# Interface mutations in a nanobody against a bacterial nucleotidyltransferase

## Target and site

The target was a nucleotidyltransferase from Sinirhodobacter, possibly a single domain of a longer protein. Enzymes of this family transfer nucleotide groups onto other molecules.

Target sequence: MGDVPEKPSQALMQGRHVIRQLVAQHRASNPRVFGSVLRREDGEDSDLDILVDPMPQTTLFDLGGLQEALEEALDVRVDVRTPRDLPERVRYRVLSEAVPV

The site combined three kinds of surface. Target residues Thr59, Leu60 and Phe61 formed a largely greasy patch. A second region, from Arg81 to Val94, was rich in arginine but also held the acidic Asp85 and the nonpolar Leu86, Pro87 and Val90. Between strands and loops lay a polar area containing Asp47, Gln67, Arg77 and Asp79.

The binder was a nanobody, a single antibody domain that makes most of its contacts through three loops, CDR1 to CDR3. Residues are numbered sequentially along each chain shown, not by an antibody scheme.

Starting binder sequence: EVQLQESGGGLVQAGGSLRLSCAASGSIDDIYLMGWYRQAPGKQREVVAVINSYGIAEYVDSVKGRFTISRDNAKNTVYLQMNSLKPEDTAVYYCNVKDSFGGRRREWGKGTLVTVSS

The predicted pose of the binder on its target:
Amino acid sequence: MGDVPEKPSQALMQGRHVIRQLVAQHRASNPRVFGSVLRREDGEDSDLDILVDPMPQTTLFDLGGLQEALEEALDVRVDVRTPRDLPERVRYRVLSEAVPV
Amino acid sequence: EVQLQESGGGLVQAGGSLRLSCAASGSIDDIYLMGWYRQAPGKQREVVAVINSYGIAEYVDSVKGRFTISRDNAKNTVYLQMNSLKPEDTAVYYCNVKDSFGGRRREWGKGTLVTVSS
Repeated sequence: MGDVPEKPSQALMQGRHVIRQLVAQHRASNPRVFGSVLRREDGEDSDLDILVDPMPQTTLFDLGGLQEALEEALDVRVDVRTPRDLPERVRYRVLSEAVPV
Repeated sequence: EVQLQESGGGLVQAGGSLRLSCAASGSIDDIYLMGWYRQAPGKQREVVAVINSYGIAEYVDSVKGRFTISRDNAKNTVYLQMNSLKPEDTAVYYCNVKDSFGGRRREWGKGTLVTVSS
């Protein structure tokens, strides 16, 4: 059986396929990672920061359900965001830095 | 660490109204999503309503038209106005928040009990 990841970067490496599946199941697309995982600054208490593109019909409940499903599947804290939910002052930098799952 | 304090519950007759409050305090840098959840006896906790930092609110179908979520960003406080209450709304109500620099609190607080009598 697979090991329980100790931090978000391990969860990402082990769970890329499940992330893509859950994102599609919750009316979203284009999963990307950003934040401390990209800079290799993540620890056991860090969130796995996932950026997704919602569809026009995607609800906040879809996104909240996605976050809960990812946390359950990956056994790490997950923070799901959309480009609109990023603070304006950092939005362009995060969008340019984010790396596809 | 973020601390959440729910208040405003009570006993009310069917058709009545209640207003719930939840103040978030502690190590909070930026709260963008706030929400209300409830757990009825013998059931799992479910989402009731959420509101983002732009004021966009969404509700579970069973409460649409009856409940209104709102927030005061200056006070990091979320409210739930509950009108036309029904016995099936009886539950312990909890709030939760999501910020930019800390994880969501995994442990739920005590919540606030809402009892709707027929």

In the starting complex, binder Val47, Val50 and Glu58 covered the greasy patch, and Tyr54 lay against target Arg84. Binder Lys98 formed a salt bridge with target Asp79, and Arg104 formed one with target Glu71. Binder Arg106 sat near target Arg77, a like charge. All structures and outcomes described here were computed, and experiments might show different effects on binding.

Each candidate was compared with the baseline, the best design up to that point.

## Candidate 1: Glu58Asn + Ser100Gly + Gly102Glu

This candidate combined Glu58Asn in CDR2 with Ser100Gly and Gly102Glu in CDR3. It ranked higher than the starting design and became the baseline. Asn58 still covered target Thr59, Leu60 and Phe61, but its side chain kept a hydrogen bond only to the backbone of Leu60, not to that of Phe61. Gly100 gained a backbone hydrogen bond to target Arg81, which Ser100 had only grazed. Glu102 came near target Arg39, where an acid plausibly suits the positive charge. Elsewhere, binder Asp29 gained a salt bridge with target Arg89. The three mutations were not separated, so none can be credited alone.

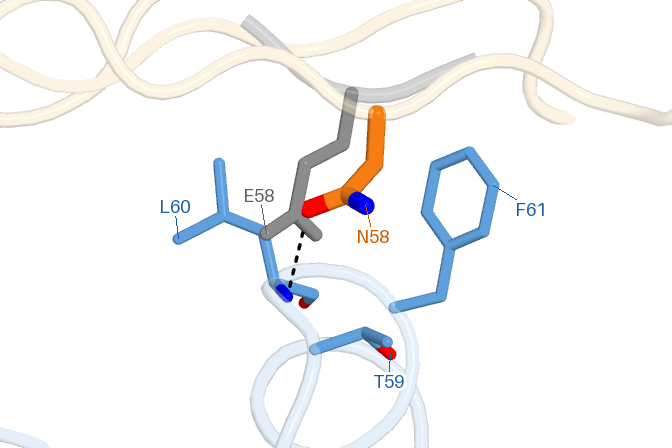
Close-up of Glu58Asn with target residues Thr59, Leu60 and Phe61; the old side chain is gray, the new one orange and the target's residues blue. Only one of the repeated predictions is pictured each time, with dashes for its possible hydrogen bonds; a bond that most other predictions lack is treated as absent in the text.

## Candidate 2: Asp99Lys + Phe101Tyr

Two neighbouring CDR3 positions were changed, Asp99Lys and Phe101Tyr. The pair was predicted to be tolerated, with no real change in rank, and the baseline stayed as it was. Asp99 had made no lasting contact with the target, and Lys99 only grazed target Arg81. Phe101 had rested against target Phe34, Leu86, Pro87, Val90 and Val94. Tyr101 kept the contacts with Pro87, Val90 and Val94 and added a hydrogen bond to target Arg93. Both side chains are aromatic, which may be why most of this nonpolar contact survived.

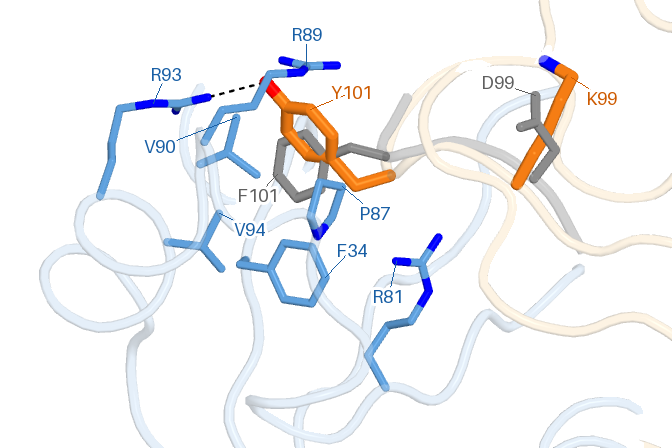
Close-up of Phe101Tyr and Asp99Lys with target residues including Phe34, Arg81, Pro87, Val90 and Arg93.

## Candidate 3: Arg104Met

The single mutation Arg104Met replaced a charged CDR3 side chain with a neutral, flexible one. It was predicted to be highly advantageous, ranking far higher, and it became the baseline. In the previous baseline, binder Arg104 had sat close to target Arg77, placing two positive charges together. Met104 instead lay against target Asp79, while its backbone hydrogen-bonded to target Asp47 and Arg77. Removing the like charge is a likely part of the gain, although binder Arg106 now came close to target Arg77 itself.

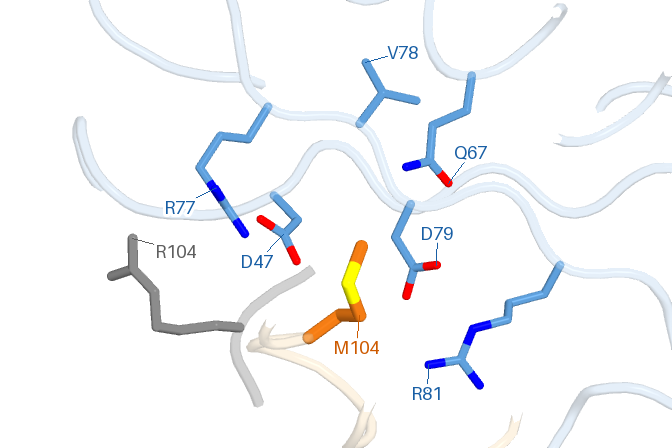
Close-up of Arg104Met with target residues including Asp47, Arg77, Val78 and Asp79.

## Candidate 4: Tyr59Ser

Tyr59Ser exchanged a large aromatic residue for a small polar one near the end of CDR2. Predicted affinity was about the same, so the baseline was retained. Tyr59 had only grazed target Phe61, and Ser59 did likewise. Around it, binder Val60 gained contact with Phe61, while binder Leu33 lost its contact with target Leu60. A side chain that contributes so little contact would be expected to be replaceable.

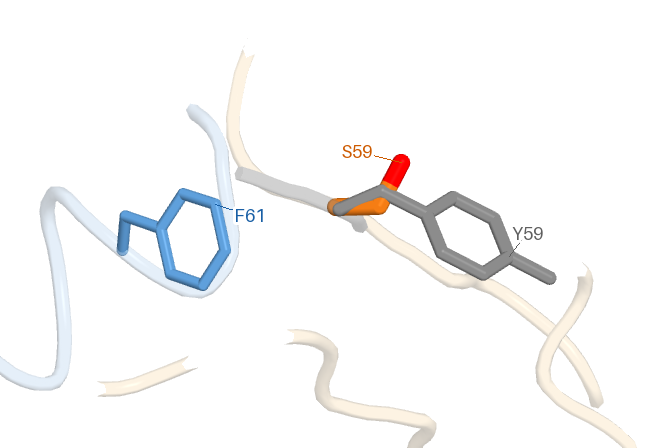
Close-up of Tyr59Ser with target residue Phe61.

## Candidate 5: Met104Tyr

Position 104 was tested again, this time as Met104Tyr. The mutation was predicted to be tolerated, neither better nor worse than the baseline, which did not change. Tyr104 kept the backbone hydrogen bonds to target Asp47 and Arg77 and made more contacts of its own, reaching Gln67, Glu71 and the backbone of Val78. Against that, binder Leu33 no longer touched target Leu60, and binder Arg106 lost its salt bridge with target Glu71. These losses may have offset the added contacts.

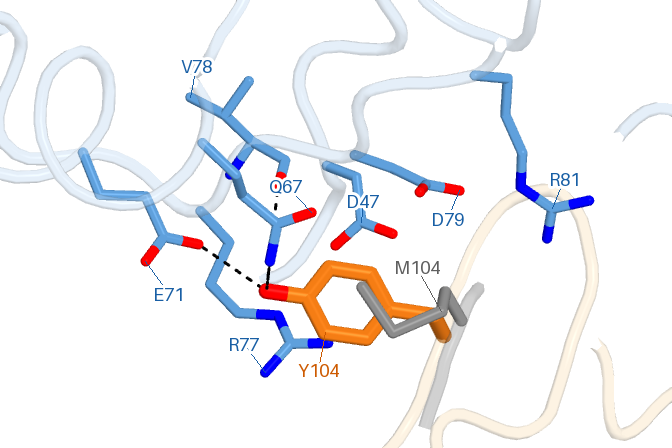
Close-up of Met104Tyr with target residues including Asp47, Gln67, Glu71, Arg77 and Asp79.

## Candidate 6: Tyr32Gln + Val50Ala

This candidate joined Tyr32Gln in CDR1 to Val50Ala in CDR2. It ranked higher and became the baseline. Tyr32 had hydrogen-bonded to target Asp79 and Arg81; Gln32 still lay against Arg81 but turned its hydrogen bonding to target Asp85. Ala50, the smaller side chain, kept contact with target Leu60 and gave up contact with Phe61. Nearby, binder Asp30 gained a salt bridge with target Arg81, and binder Lys98 one with target Asp79. Those charge pairings may have helped, but the effects of the two mutations cannot be told apart.

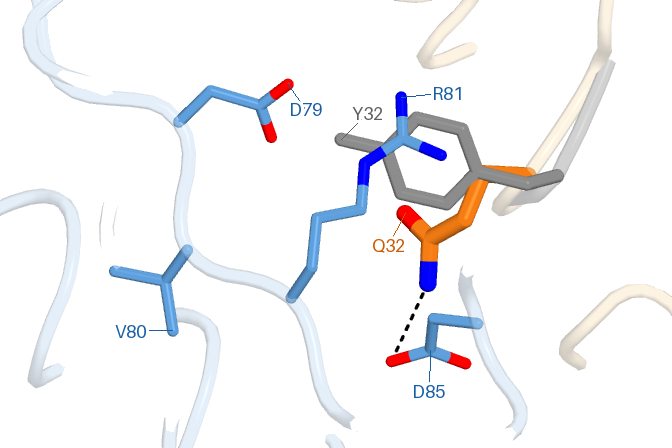
Close-up of Tyr32Gln with target residues Asp79, Val80, Arg81 and Asp85.

## Candidate 7: Tyr54Gln + Tyr59Glu + Gly103Asn

Three positions changed together: Tyr54Gln and Tyr59Glu in CDR2, and Gly103Asn in CDR3. Predicted affinity was essentially unchanged, and the baseline stood. Tyr54 had covered target Arg84 and Asp85 and hydrogen-bonded to Asp85, whereas Gln54 only skimmed Arg84 and Arg91. Glu59 touched target Phe61 as lightly as Tyr59 had, and Asn103 preserved the backbone hydrogen bond to target Asp47. The set was tolerated as a whole, though small opposing effects could be hidden within it.

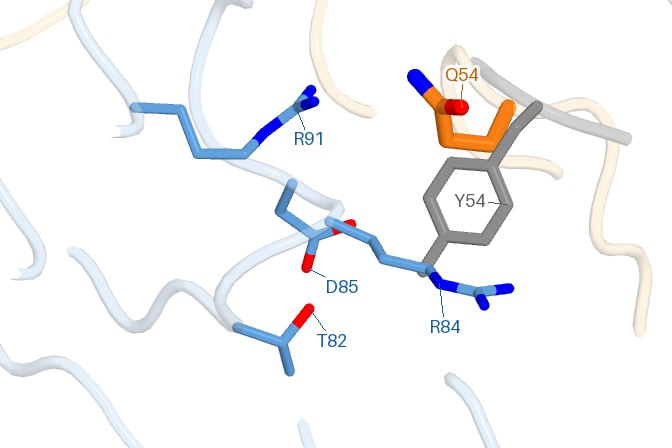
Close-up of Tyr54Gln with target residues Thr82, Arg84, Asp85 and Arg91.

## Candidate 8: Ile56Phe + Tyr59Ala + Gly100Tyr

Ile56Phe and Tyr59Ala altered CDR2, while Gly100Tyr added a large side chain to CDR3. The combination was predicted to be severely damaging, and the baseline was kept. Even so, contact increased locally: Phe56 settled on target Leu60, and Tyr100 covered Arg81, Leu86, Pro87 and Val90 while keeping the backbone hydrogen bond to Arg81. Binder Asp30 exchanged its salt bridge with target Arg81 for one with Arg89, and Asp29 lost its own bridge with Arg89. The contacts do not account for so large a drop, and the mutation responsible was not isolated.

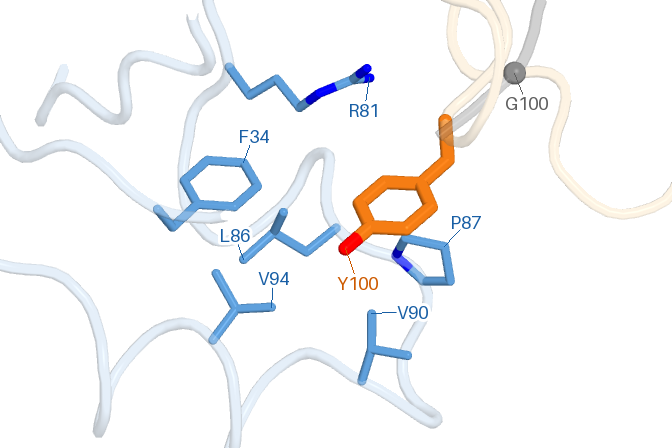
Close-up of Gly100Tyr with target residues including Phe34, Arg81, Leu86, Pro87 and Val90.

## Candidate 9: Leu33Phe + Lys98Ala + Arg106Asn

Leu33Phe changed CDR1, and Lys98Ala and Arg106Asn removed two positive charges from CDR3. This candidate ranked far lower, and the baseline remained. The model could not place it reliably on the target, so its new contacts cannot be read. In the baseline, Leu33 touched target Leu60 and Arg106 merely grazed Gln67. Lys98 did much more, with a salt bridge to target Asp79 and hydrogen bonds to Gln67 and the backbone of Val80. Alanine cannot make those polar contacts, a plausible contributor to the loss, but the other two mutations may also have mattered.

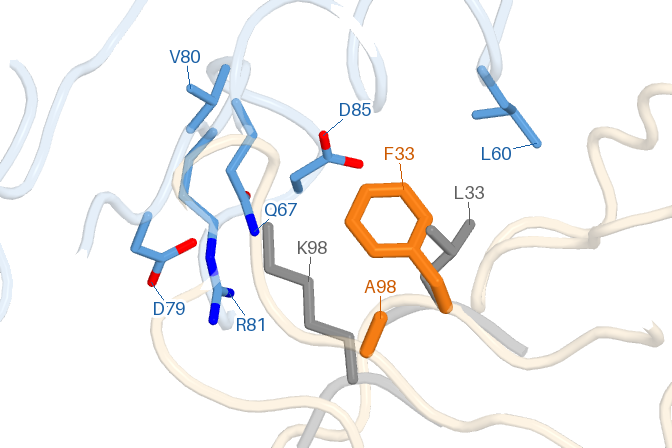
Close-up of Lys98Ala and Leu33Phe, with the variant laid onto the earlier design's pose, and target residues including Leu60, Gln67, Asp79 and Val80.

## Candidate 10: Ala50Val + Asn58Met

Ala50Val restored an earlier CDR2 residue, and Asn58Met replaced a polar side chain with a nonpolar one. Together they were predicted to be strongly damaging, so the baseline was unchanged. No dependable placement emerged for this variant. Ala50 had touched target Leu60, and Asn58 had lain across Thr59, Leu60 and Phe61 while hydrogen-bonding to the backbone of Leu60. Methionine is a poor substitute for that hydrogen bond, which may have contributed, but the pair alone does not show which change did the harm.

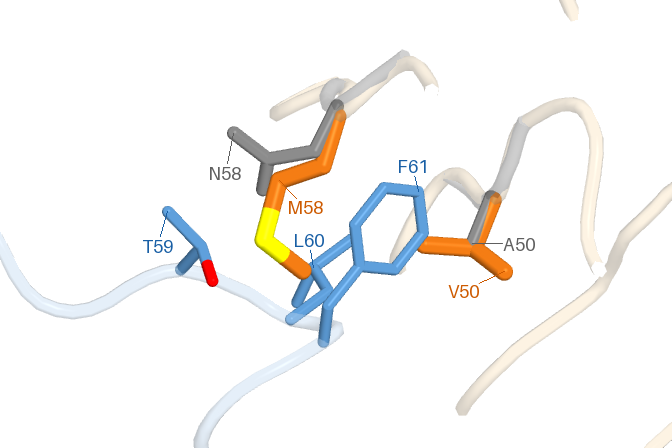
Close-up of Asn58Met and Ala50Val, with the variant laid onto the earlier design's pose, and target residues Thr59, Leu60 and Phe61.

## Candidate 11: Ala50Val + Met104Tyr

Ala50Val appeared again, now beside Met104Tyr. The candidate ranked level with the baseline, which was not replaced. Val50 regained contact with target Phe61 as well as Leu60. Tyr104 again kept the backbone hydrogen bonds to Asp47 and Arg77 and reached Gln67, Glu71 and the backbone of Val78. Because Ala50Val was tolerated here, Asn58Met becomes the likelier source of the previous candidate's loss, unless Tyr104 compensated for Val50.

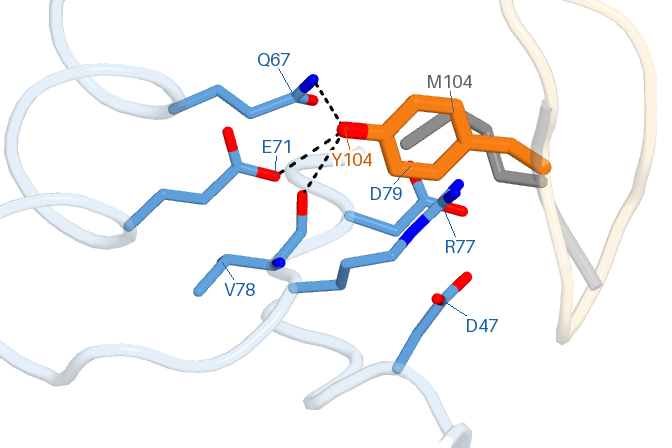
Close-up of Met104Tyr with target residues including Asp47, Gln67, Glu71, Arg77 and Asp79.

## Candidate 12: Tyr54Glu + Asn58Gln + Tyr59Trp

Three CDR2 mutations were combined: Tyr54Glu, Asn58Gln and Tyr59Trp. Predicted affinity was far lower, and the baseline held. Glu54 formed a salt bridge with target Arg84 but lost the contact and hydrogen bond that Tyr54 had made with Asp85. Gln58 retained the listed contacts of Asn58, including the hydrogen bond to the backbone of Leu60, and Trp59 still only brushed Phe61. The surviving contacts leave the size of the loss unexplained.

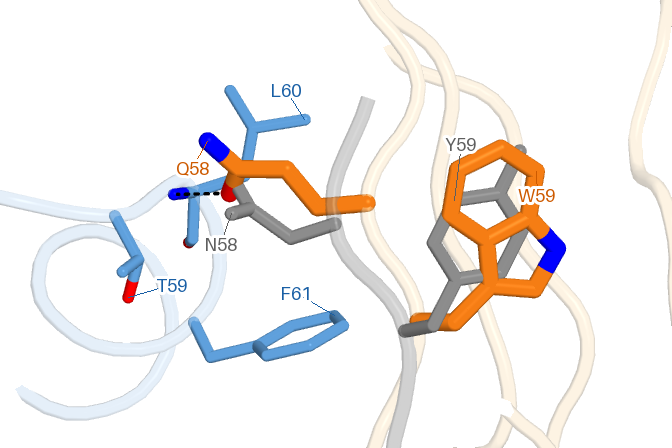
Close-up of Asn58Gln and Tyr59Trp with target residues Thr59, Leu60 and Phe61.

## Candidate 13: Gln32Tyr + Lys98Ser + Gly103Lys

Gln32Tyr reversed an earlier CDR1 change, while Lys98Ser and Gly103Lys altered CDR3. The set ranked far lower and left the baseline in place. Its position on the target could not be predicted with confidence. At stake were the Gln32 hydrogen bond to target Asp85, the Gly103 backbone hydrogen bond to Asp47, and the Lys98 contacts with Gln67, Asp79 and Val80. Serine lacks the positive charge that paired with Asp79, a probable disadvantage, though the three effects were not separated.

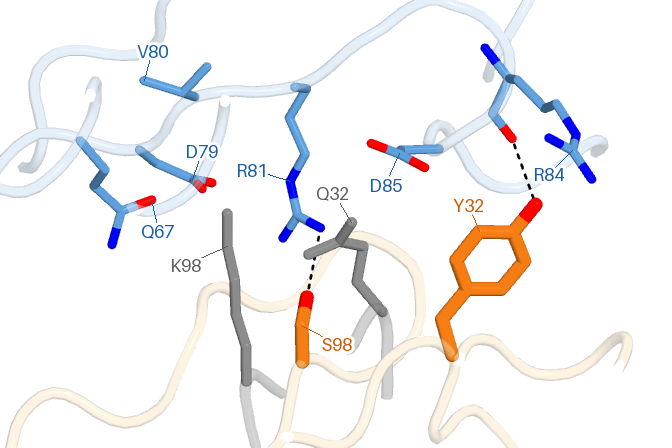
Close-up of Gln32Tyr and Lys98Ser with target residues including Gln67, Asp79, Val80, Arg81 and Asp85.

## Candidate 14: Ile51Phe

Ile51Phe was a single change in CDR2, from a branched aliphatic side chain to a larger aromatic one. It was predicted to be severely damaging, and the baseline was kept. Ile51 had only skimmed target Leu60, so little direct contact was at risk, yet the variant had no trustworthy placement. The bulkier ring may have been hard to accommodate, but the contacts cannot confirm this.

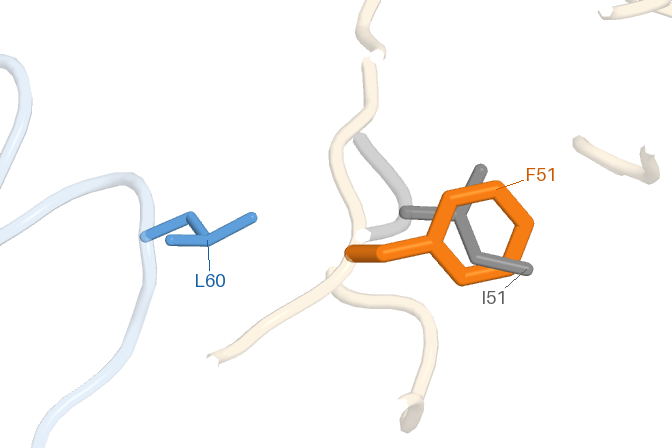
Close-up of Ile51Phe with target residue Leu60.

## Candidate 15: Asp29Tyr + Tyr54Phe + Tyr59Ile

Asp29Tyr in CDR1 was joined by Tyr54Phe and Tyr59Ile in CDR2. The combination ranked lower, and the baseline was unaffected. Tyr29 replaced the salt bridge to target Arg89 with a hydrogen bond and surface contact. Phe54 stayed on target Arg84 but lost Asp85, and Ile59 grazed Phe61 as before. Binder Asp30 also lost its salt bridge with target Arg81. Weaker charge pairing with the arginines offers one possible reason, with the share of each mutation unknown.

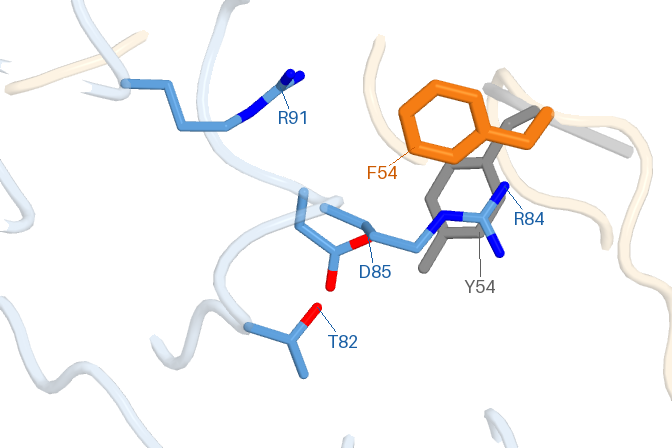
Close-up of Tyr54Phe with target residues Thr82, Arg84, Asp85 and Arg91.

## Candidate 16: Asp29Phe + Asp30Ser + Arg106Gly

Asp29Phe and Asp30Ser removed both acids from this part of CDR1, and Arg106Gly removed a CDR3 side chain. The result was predicted to be highly damaging, so the baseline did not move. The model settled on no reliable pose. In the baseline, Asp29 and Asp30 formed salt bridges with target Arg89 and Arg81, while Arg106 barely met Gln67. Losing both negative charges beside these arginines is a reasonable partial explanation, but Arg106Gly was not tested separately.

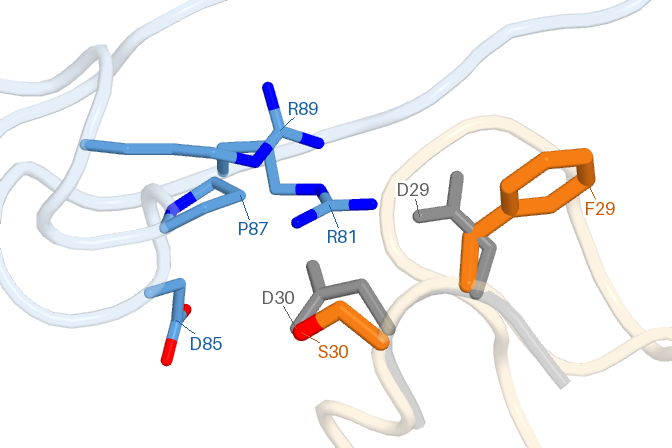
Close-up of Asp29Phe and Asp30Ser, with the variant laid onto the earlier design's pose, and target residues Arg81, Asp85, Pro87 and Arg89.

## Candidate 17: Asp30Leu + Tyr54Phe

Asp30Leu put a nonpolar residue in CDR1, alongside Tyr54Phe in CDR2. The pair ranked lower than the baseline, which was retained. Leu30 rested on target Pro87 in place of the Asp30 salt bridge with Arg81, and the neighbouring Asp29 lost its bridge with Arg89. Phe54 kept Arg84 but not Asp85. The missing charge pairs may outweigh the new nonpolar contact, although Tyr54Phe could also have contributed.

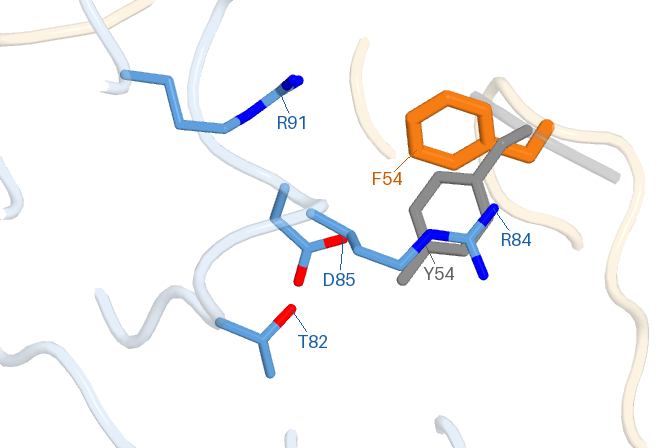
Close-up of Tyr54Phe with target residues Thr82, Arg84, Asp85 and Arg91.

## Final design

The best design was the baseline set by candidate 6. It carried Tyr32Gln, Val50Ala, Glu58Asn, Ser100Gly, Gly102Glu and Arg104Met, and it ranked far higher than the starting design.

Final binder sequence: EVQLQESGGGLVQAGGSLRLSCAASGSIDDIQLMGWYRQAPGKQREVVAAINSYGIANYVDSVKGRFTISRDNAKNTVYLQMNSLKPEDTAVYYCNVKDGFEGMRREWGKGTLVTVSS

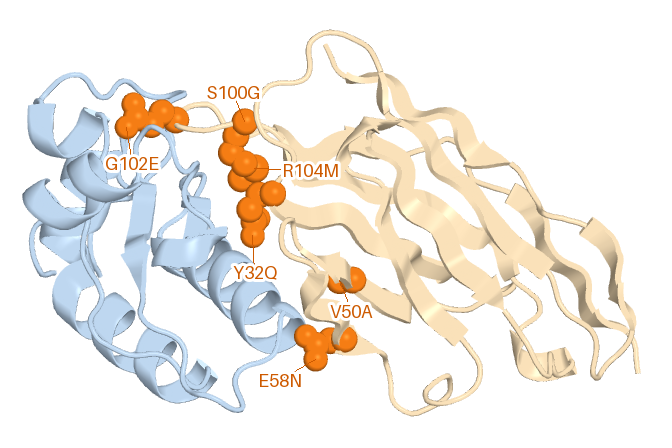
The whole final complex, with the target pale blue, the binder pale orange and the side chains that differ from the start shown as orange spheres.

## What this target wants from a binder

The predictions favored acids in CDR1 facing the target's arginines. Asp29 and Asp30 paired with Arg89 and Arg81, and every candidate that replaced either one ranked lower, always alongside other mutations. Glu102 likewise paired with target Arg39 in the final complex, though its benefit was never isolated. Lys98 met the opposite need, a positive, hydrogen-bonding side chain for Asp79 and Gln67; both candidates that removed it fared far worse, again in combinations.

The clearest lesson came from position 104. There the predictions favored a neutral side chain over arginine near target Arg77, with methionine and tyrosine about equal.

Against target Leu60 and Phe61, they favored a small aliphatic residue at position 50, where alanine and valine both served, and asparagine at 58. Methionine and glutamine at 58 appeared only in damaging combinations. Phenylalanine at 51 is best avoided, as it was damaging by itself.

An aromatic residue suited position 101, where phenylalanine and tyrosine were comparable. Gln32 belonged to an advantageous pair, but its own effect remained unresolved. At position 54, tyrosine and glutamine were acceptable, while phenylalanine and glutamate occurred only in lower-ranked sets. Position 59 was permissive, since serine alone and glutamate in a set were both tolerated. Bulk at position 100 deserves caution: tyrosine there added contacts, yet its combination ranked far lower. On this target, more contact did not reliably mean higher predicted affinity.